Side-chain changes in a minibinder against a glyoxalase-like protein

The target was a glyoxalase-like domain-containing protein from Rhodobacterales: MLTLDHIALACTDLAASADLLSQMIGAPLQTGGQHPRYGTHNVLLGMGDIYLELIARDPDAAQTGRPTWFGLDHFTGPMRPANWICRTDDLGAERAKMPVDPGPAVPLTRGDLVWDITVPDDGSLPLDGGVPTLIQWAAGTRHPVDRLPDSTCRLQHWTVHHPQAQMLQNTLPLVDHRVQFVAGPARFAMTLQTPRGIVTL

The starting design was a minibinder of 73 residues: MLEFKLDMPEEELAEFILKIIEKLYEAGHKGVEDMIEQIGIMLENNKDSLSEEHRKKLNEAFEKLVKKHEEMQ

The predicted pose of the binder on its target:
Amino acid sequence: MLTLDHIALACTDLAASADLLSQMIGAPLQTGGQHPRYGTHNVLLGMGDIYLELIARDPDAAQTGRPTWFGLDHFTGPMRPANWICRTDDLGAERAKMPVDPGPAVPLTRGDLVWDITVPDDGSLPLDGGVPTLIQWAAGTRHPVDRLPDSTCRLQHWTVHHPQAQMLQNTLPLVDHRVQFVAGPARFAMTLQTPRGIVTL
Amino acid sequence: MLEFKLDMPEEELAEFILKIIEKLYEAGHKGVEDMIEQIGIMLENNKDSLSEEHRKKLNEAFEKLVKKHEEMQ
Repeated sequence: MLTLDHIALACTDLAASADLLSQMIGAPLQTGGQHPRYGTHNVLLGMGDIYLELIARDPDAAQTGRPTWFGLDHFTGPMRPANWICRTDDLGAERAKMPVDPGPAVPLTRGDLVWDITVPDDGSLPLDGGVPTLIQWAAGTRHPVDRLPDSTCRLQHWTVHHPQAQMLQNTLPLVDHRVQFVAGPARFAMTLQTPRGIVTL
Repeated sequence: MLEFKLDMPEEELAEFILKIIEKLYEAGHKGVEDMIEQIGIMLENNKDSLSEEHRKKLNEAFEKLVKKHEEMQ
């Protein structure tokens, strides 16, 4: 069984986009960190049972010679929804149930956060984002939502547009009333309830 | 295809968009091209929530921003 862990927006300039997002939603974003293995950095927003990650390529990151993740090698244009991440207590078992392989498990740390996460070797999104990234937090890790201030923002809808939307809805072991699947070209859409009103991206 | 909808009162919406345009106009740095595109989407997606007067003012400010960016090329 999968549980929605967090959603990701991507952008090209983290500082400028974080400022815009914070003003749009009427709440401050929290410092995240860097991902040296993948050359990205992020800021975070607590939203009750999940969090939001705003992520970008880090211009100060050392060159690694490997692809980034979340399909960010080729990301350009305006800030927009870019990925969704579902957690499990058994990454190997849930990985095997996916309609396509979401990638090998990669062990990562950041501060005292310890997790395994599925990352395709080419850094792409599995099935163009139709299959979520899978995460398993190490036992004893305090989840980011328990550390982040509550912004009072809440996910109203996360929509996965995909040519195979019905297959994904029928196959993915996720039950979450916020998550919708709609037939069409692959993309994500997001609606948030915020202190400034409803925000749709 | 892209959405950028804000559900706030007209006066607050107009002020918000204008402040962002003015901030970008004064900054004049990298990443402006992507932010200009984002502002364009925001103006289009929220135009029906804005009066003709506010639309005219915001479009004039946006055109100045675009012109300044083109001159920096």

Let's begin with the site. The target offered a nonpolar patch made of Leu20 and Met24 on a helix, Pro78 and Met79 on a loop, and Leu201 on a strand. Around it lay the polar target residues Thr12, Asp13, Asp19, Gln23 and Arg196. The binder set two helices against this surface, while its Lys5 and Asp7, on a short strand, made backbone hydrogen bonds with target Thr200 and Ile198. Every structure and binding outcome here came from computation, and nothing was measured.

In trial 1, as a result of p.Gln38Phe, predicted affinity increased greatly. Gln38, on the binder's second helix, had rested against target Leu20, Pro78 and Met79 and hydrogen-bonded to the Met79 backbone. Phenylalanine gave up that bond, kept those neighbours and also reached target Met24 and Leu201. Binder Phe4, meanwhile, traded target Met24 for Pro78. A ring spanning the nonpolar patch was probably worth more than the hydrogen bond, and this variant became the running best.

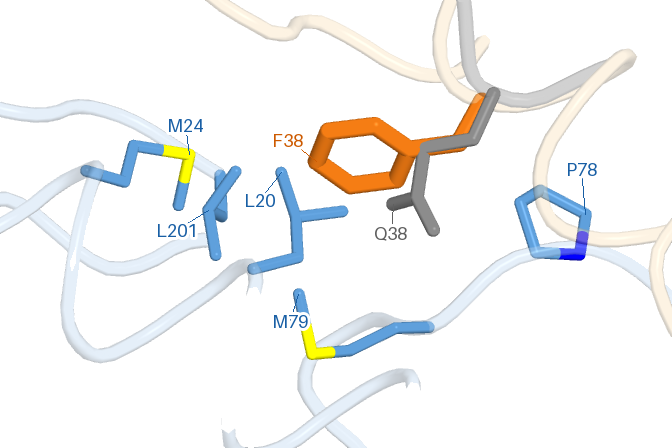
Here p.Gln38Phe is shown with the old side chain in gray, the new one in orange, and target Leu20, Met24, Pro78, Met79 and Leu201 in blue. The close-ups each come from a single predicted structure, whose polar contacts are dashed; only those that persist from model to model count as bonds in the text.

Trial 2 modified the binder through p.Met35Pro, and its predicted affinity fell sharply. Met35, also on the second helix, had leaned on target Leu20, but the variant could not be placed reliably on the target. Proline lacks the backbone hydrogen that a helix needs, so it may have distorted the helix carrying Phe38.

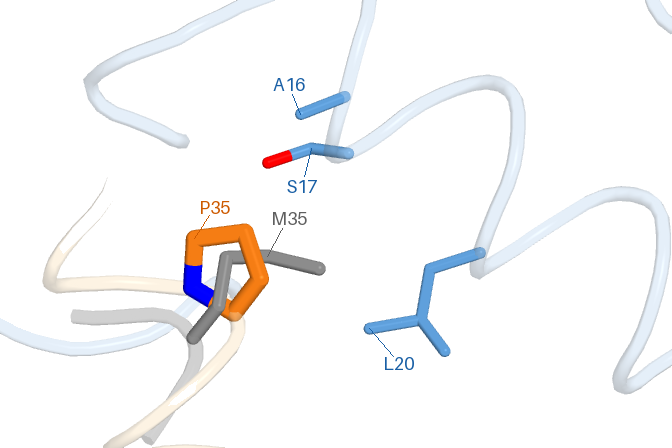
The p.Met35Pro mutation is shown beside target Ala16, Ser17 and Leu20.

When p.Lys23Leu went into the binder's first helix in trial 3, computed affinity dropped a long way. The lysine had formed a salt bridge with target Asp19, whereas leucine only grazed target Gln23. The bridge between binder Glu12 and target Arg196 disappeared too. A nonpolar side chain apparently had little to offer this charged edge of the site.

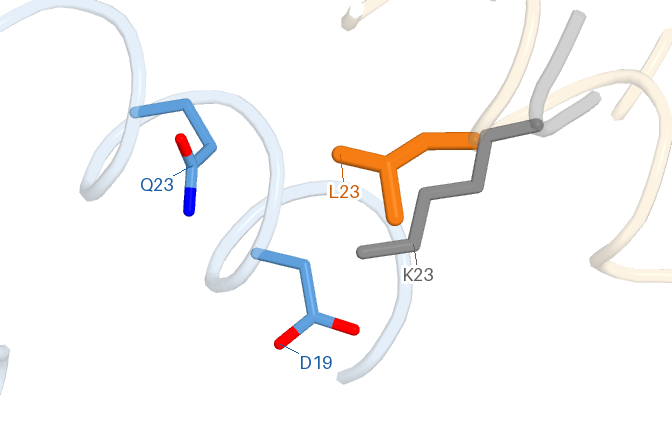
The p.Lys23Leu mutation is shown with target Asp19 and Gln23.

In trial 4, the modelled grip of the p.Met8Asp variant loosened greatly. Met8, in the loop after the binder's strand, had lain against target Arg196. You might expect an acid to suit an arginine, yet no dependable binding arrangement emerged. Perhaps the short, charged aspartate could not replace the surface that methionine laid along the arginine.

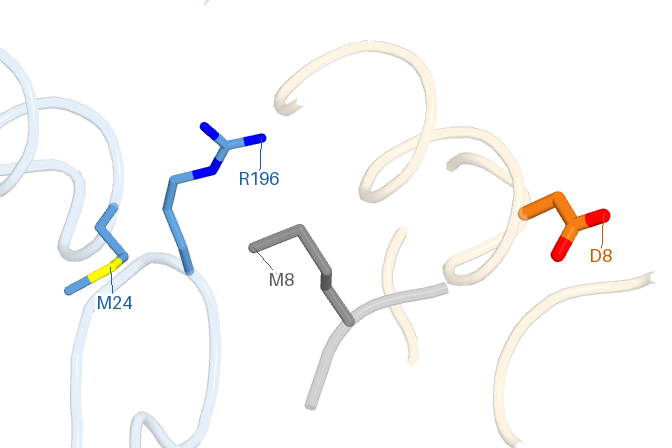
The p.Met8Asp variant is laid onto the earlier design's pose, beside target Met24 and Arg196.

In trial 5, the p.Glu3Asp/p.Leu6Phe/p.Phe16Arg variant seemed, by prediction, to bind less strongly than the running best. Binder Glu3 had only brushed target Thr200 and Leu201, and aspartate found no lasting partner. On the binder's strand, position 6 went from target Val199 to Pro195 and Arg196. On its first helix, Arg16 kept target Gln23 but lost Met24. The binder as a whole sat differently, and no single mutation could be blamed.

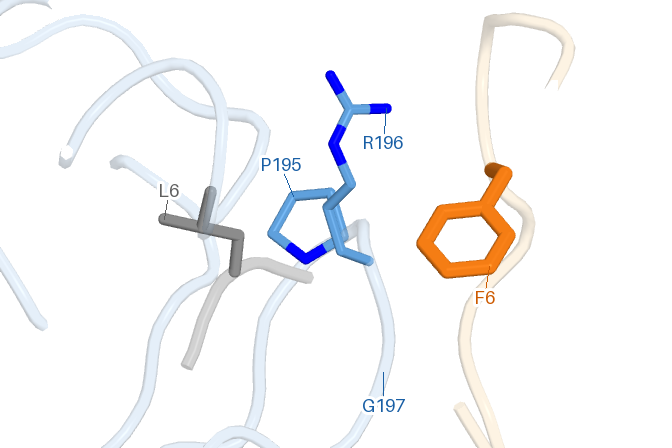
The p.Leu6Phe mutation is shown near target Pro195, Arg196 and Gly197, with the old binder laid onto the new pose.

As a result of p.Phe4Tyr/p.Asp7Pro/p.Glu12Arg in trial 6, predicted affinity decreased steeply. In the binder's opening loop, Tyr4 held target Leu201 but let go of Pro78. Pro7 still touched target Ile198, though without the backbone hydrogen bond, which proline cannot donate. On the first helix, Arg12 put a positive charge where glutamate had paired with target Arg196, and that contact vanished. The binder shifted, and any of these losses could have contributed.

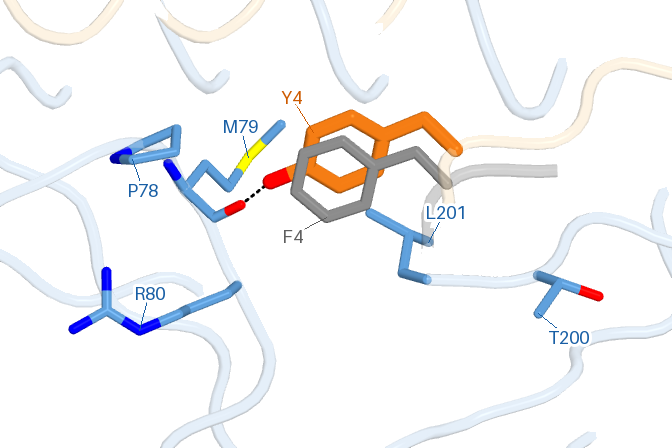
The p.Phe4Tyr mutation is shown with target Pro78, Met79, Arg80, Thr200 and Leu201.

Trial 7 changed the binder through p.Phe4Asp alone, and its computed affinity fell heavily. Phe4 had contacted target Pro78 and Leu201, while the variant had no trustworthy placement. The likely reason was the cost of bringing a charge against nonpolar surface.

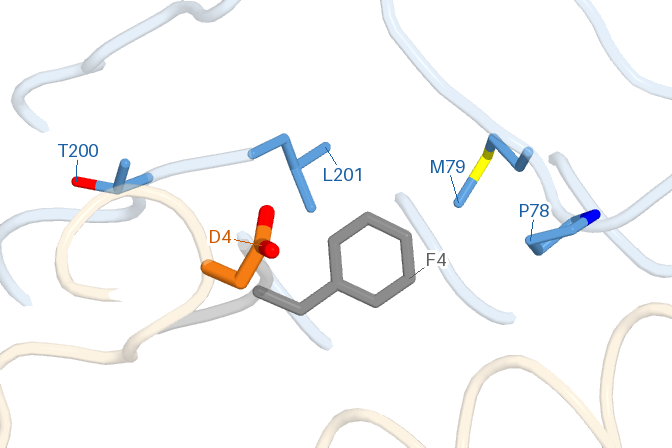
The p.Phe4Asp mutation appears beside target Pro78, Met79, Thr200 and Leu201.

When p.Met8Leu was put into the binder in trial 8, expected affinity fell far below that of the running best. Leucine still touched target Arg196, as methionine had, but binder Glu12 lost its contact and salt bridge with that arginine. The branched side chain may have fitted the arginine less well, so that even a conservative swap disturbed a neighbouring charge pair.

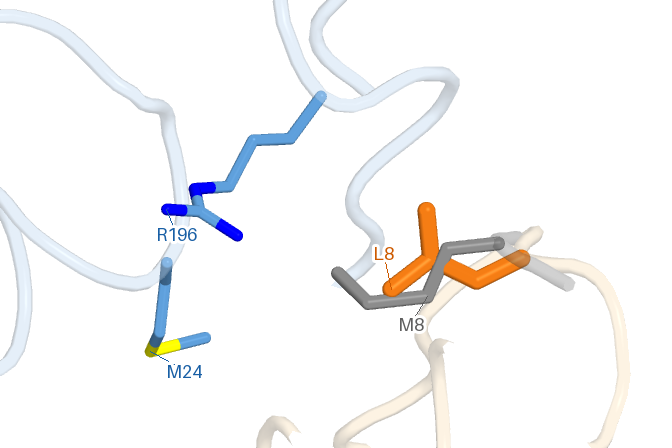
The p.Met8Leu mutation appears with target Met24 and Arg196.

In trial 9, the predicted grip of the p.Lys23Tyr variant slackened severely. Tyrosine could not supply the positive charge that had paired with target Asp19, and the binder's position became uncertain. Together with the leucine result, this suggested that the lysine's charge mattered, although the bulk of the ring may also have hurt.

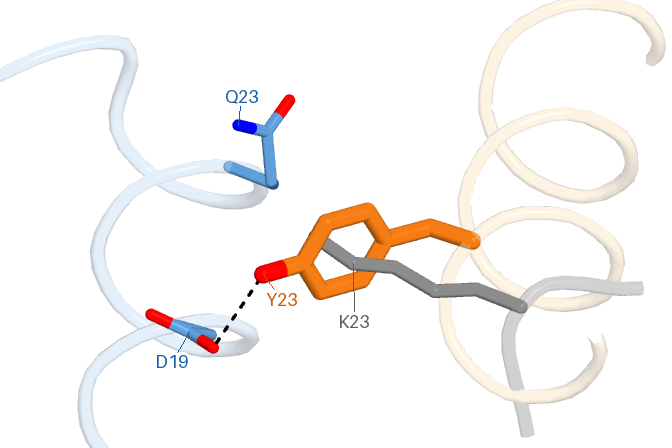
The p.Lys23Tyr mutation appears beside target Asp19 and Gln23.

In trial 10, the p.Glu12Ser variant appeared in the modelling to bind less strongly than the running best. Glutamate had lain against target Arg196 and formed a salt bridge with it, while the short, neutral serine scarcely reached it. The binder shifted, and its Phe4 came off target Pro78. This single mutation gave more direct reason to think the bridge helped hold the binder in place.

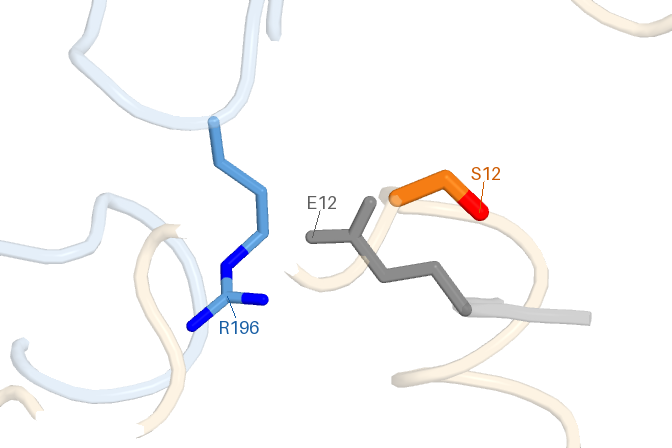
The p.Glu12Ser mutation is shown with target Arg196.

In trial 11, as a result of p.Ile20Met, computed affinity increased by a wide margin. On the binder's first helix, isoleucine had touched target Leu20, and methionine reached both Leu20 and Gln23. Binder Lys19 also gained a hydrogen bond to target Gln23, and binder Met35 met target Ser17. The longer, more flexible side chain plausibly let the facing helices settle together. This variant, carrying Phe38 and Met20, became the running best.

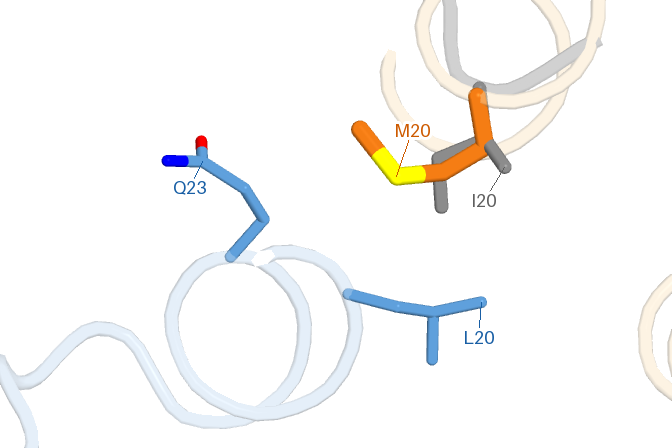
The p.Ile20Met mutation is shown beside target Leu20 and Gln23.

Trial 12 altered the binder through p.Met8Glu, and its predicted affinity dropped sharply. Glutamate made no lasting contact with target Arg196 or any other target residue. The binder shifted, picking up contacts with target Leu20, Met24 and Thr200, but its Leu2 left target Arg80 and its Phe4 left target Pro78 and Leu201. With both acids and leucine faring poorly, position 8 seemed to need methionine's shape as well as its nonpolar character.

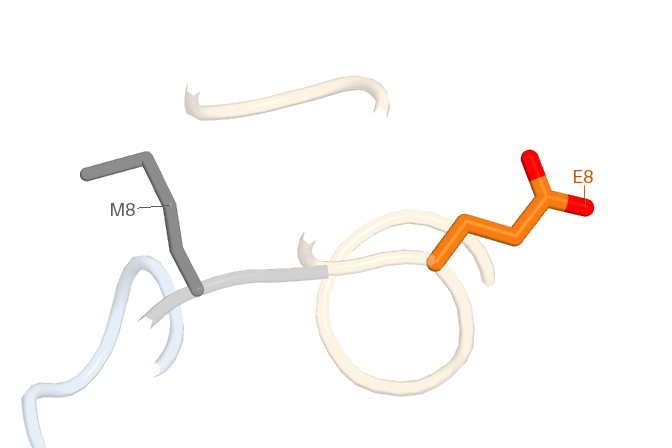
The p.Met8Glu mutation is shown with the old binder laid onto the new pose and no target residue near enough to draw.

When p.Glu37Thr went into the binder's second helix in trial 13, modelled affinity held about level. Threonine touched target Pro78 just as glutamate had, and binder Met1 gained a backbone hydrogen bond to target Arg187. The Pro78 contact apparently required neither length nor charge. The mutation was not carried forward.

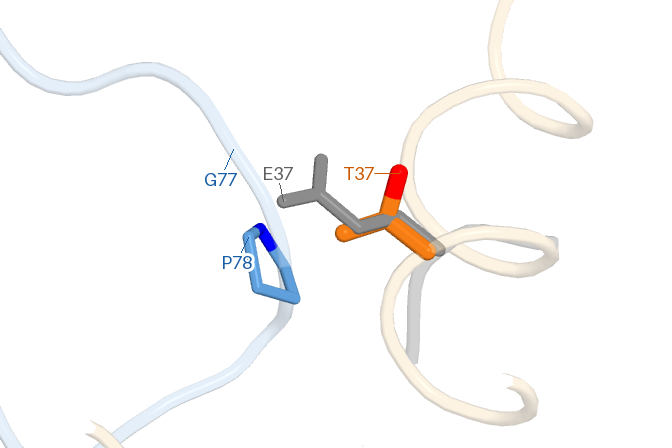
The p.Glu37Thr mutation appears with target Gly77 and Pro78.

In trial 14, the computed grip of the p.Lys19Leu/p.Glu37Tyr/p.Phe38Ile variant loosened greatly. Binder Leu19 could not keep the hydrogen bond to target Gln23, while Tyr37 stayed on target Pro78. Ile38 retained target Leu20 and Pro78 but fell short of Met24, Met79 and Leu201. Binder Phe4 moved toward Met24 and Met79, and binder Asp34 lost its hydrogen bond to the backbone of target Gly77. Poorer coverage of the patch was a plausible cause, though the mutations were not tested separately.

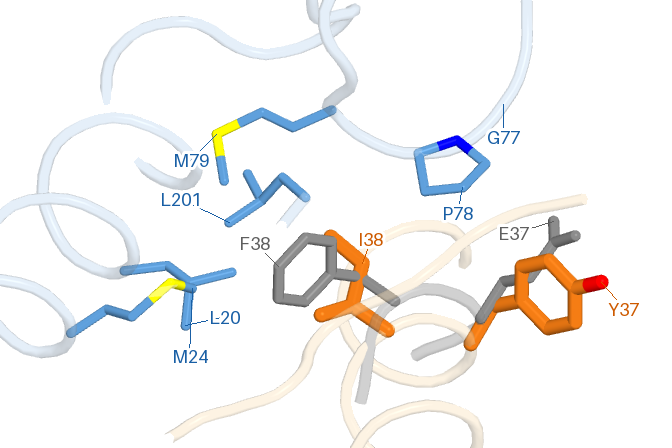
The p.Phe38Ile and p.Glu37Tyr mutations are shown with target Leu20, Met24, Gly77, Pro78, Met79 and Leu201.

In trial 15, the p.Phe16Trp variant seemed, by prediction, to bind far less strongly than the running best. Tryptophan touched the same target residues, Gln23 and Met24. Elsewhere, however, binder Met8 left target Arg196, binder Lys19 lost its bond to target Gln23, and binder Asp34 no longer nestled against target Thr12. The larger ring may have crowded the interface and eased other contacts apart.

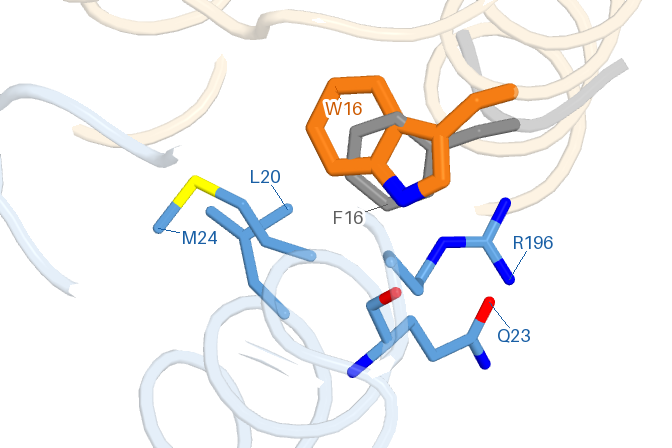
The p.Phe16Trp mutation appears among target Leu20, Gln23, Met24 and Arg196.

As a result of p.Phe16Ser/p.Asp34Leu/p.Phe38Ser in trial 16, predicted affinity decreased drastically. No credible bound arrangement was found. The serines removed two rings from the nonpolar patch, and leucine replaced a second-helix aspartate that had hydrogen-bonded to target Thr12 and Gly77. Losing both kinds of contact was probably too much, but the share of each remained unknown.

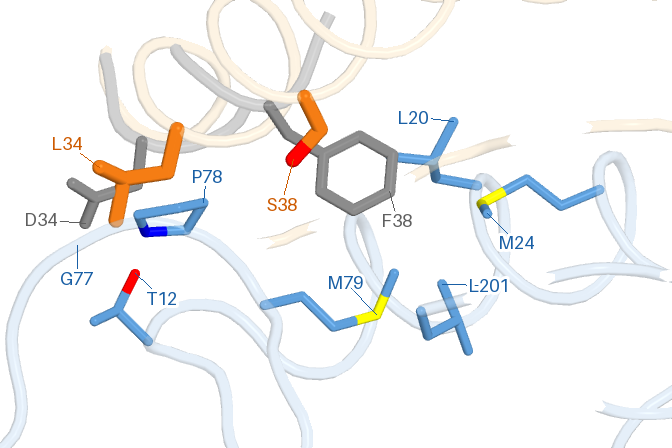
The p.Phe38Ser and p.Asp34Leu mutations are shown with target Thr12, Leu20, Met24, Gly77, Pro78, Met79 and Leu201.

Trial 17 modified the binder through p.Phe4Ile/p.Phe16Val/p.His29Arg, and its predicted affinity rose. Ile4 gave up target Pro78 and Leu201 and only skimmed Met24 and Thr200. Val16 kept target Gln23 and exchanged Met24 for Arg196, while binder Met20 extended to Met24. In the loop between the binder's helices, where histidine had lacked a steady partner, Arg29 formed a salt bridge with target Asp13. Binder Lys19 now touched target Gln23 without a hydrogen bond, and Phe38 lost target Leu20. The new charge pair and the repacking may have outweighed the losses, but the credit belonged to the three mutations jointly, and all were kept.

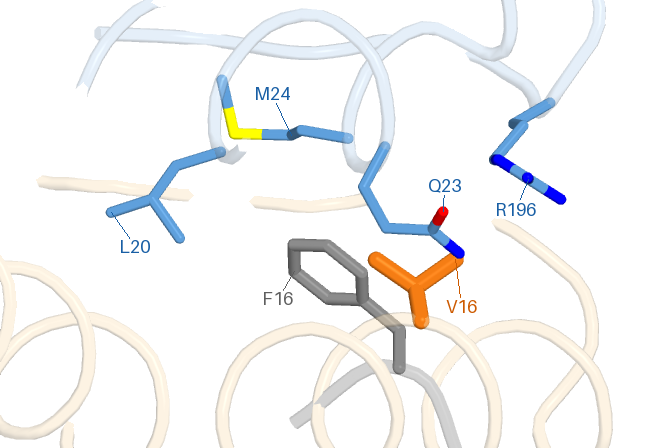
The p.Phe16Val mutation appears among target Leu20, Gln23, Met24 and Arg196.

That variant was the best overall. It carried p.Phe4Ile/p.Phe16Val/p.Ile20Met/p.His29Arg/p.Gln38Phe, had a confidently modelled interface, and was predicted to bind far more strongly than the starting design.

Its sequence was: MLEIKLDMPEEELAEVILKMIEKLYEAGRKGVEDMIEFIGIMLENNKDSLSEEHRKKLNEAFEKLVKKHEEMQ

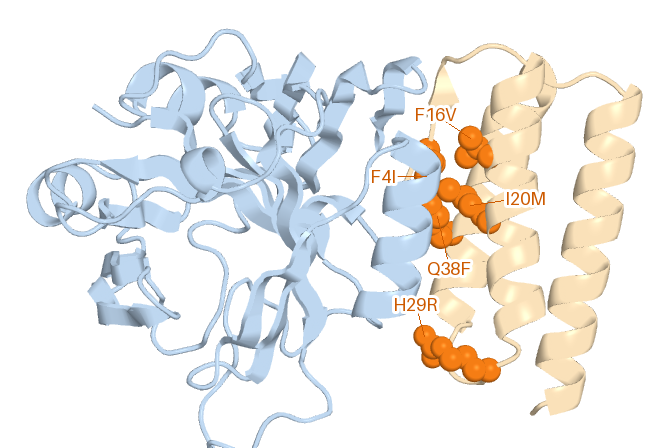
The whole final complex is shown with the target in pale blue, the binder in pale orange, and the side chains that differ from the start as orange spheres.

So what did this target want from a binder? At the centre, the predictions favored broad coverage of the nonpolar patch, with phenylalanine at binder position 38 and flexible methionine at 20, alongside Met35. At the rim, they favored binder Met8 and Glu12 together at target Arg196, and binder Lys23 near target Asp19, although that pair ended as a simple contact. The best design also kept its strand paired with target Ile198 and Thr200 and its Asp34 bonded to target Thr12. Arginine at binder position 29 and smaller nonpolar residues at 4 and 16 were favored as a set, while position 37 accepted glutamate or threonine.

The predictions went against proline at binder position 35, aspartate at 4, acids or leucine at 8, tryptophan at 16, and removal of the charge at 12 or 23. Combinations that shrank Phe38 or broke the strand pairing also fared poorly. Overall, they favored nonpolar side chains sized to fit the central patch, complementary charges around it, and an undisturbed backbone to hold both in place.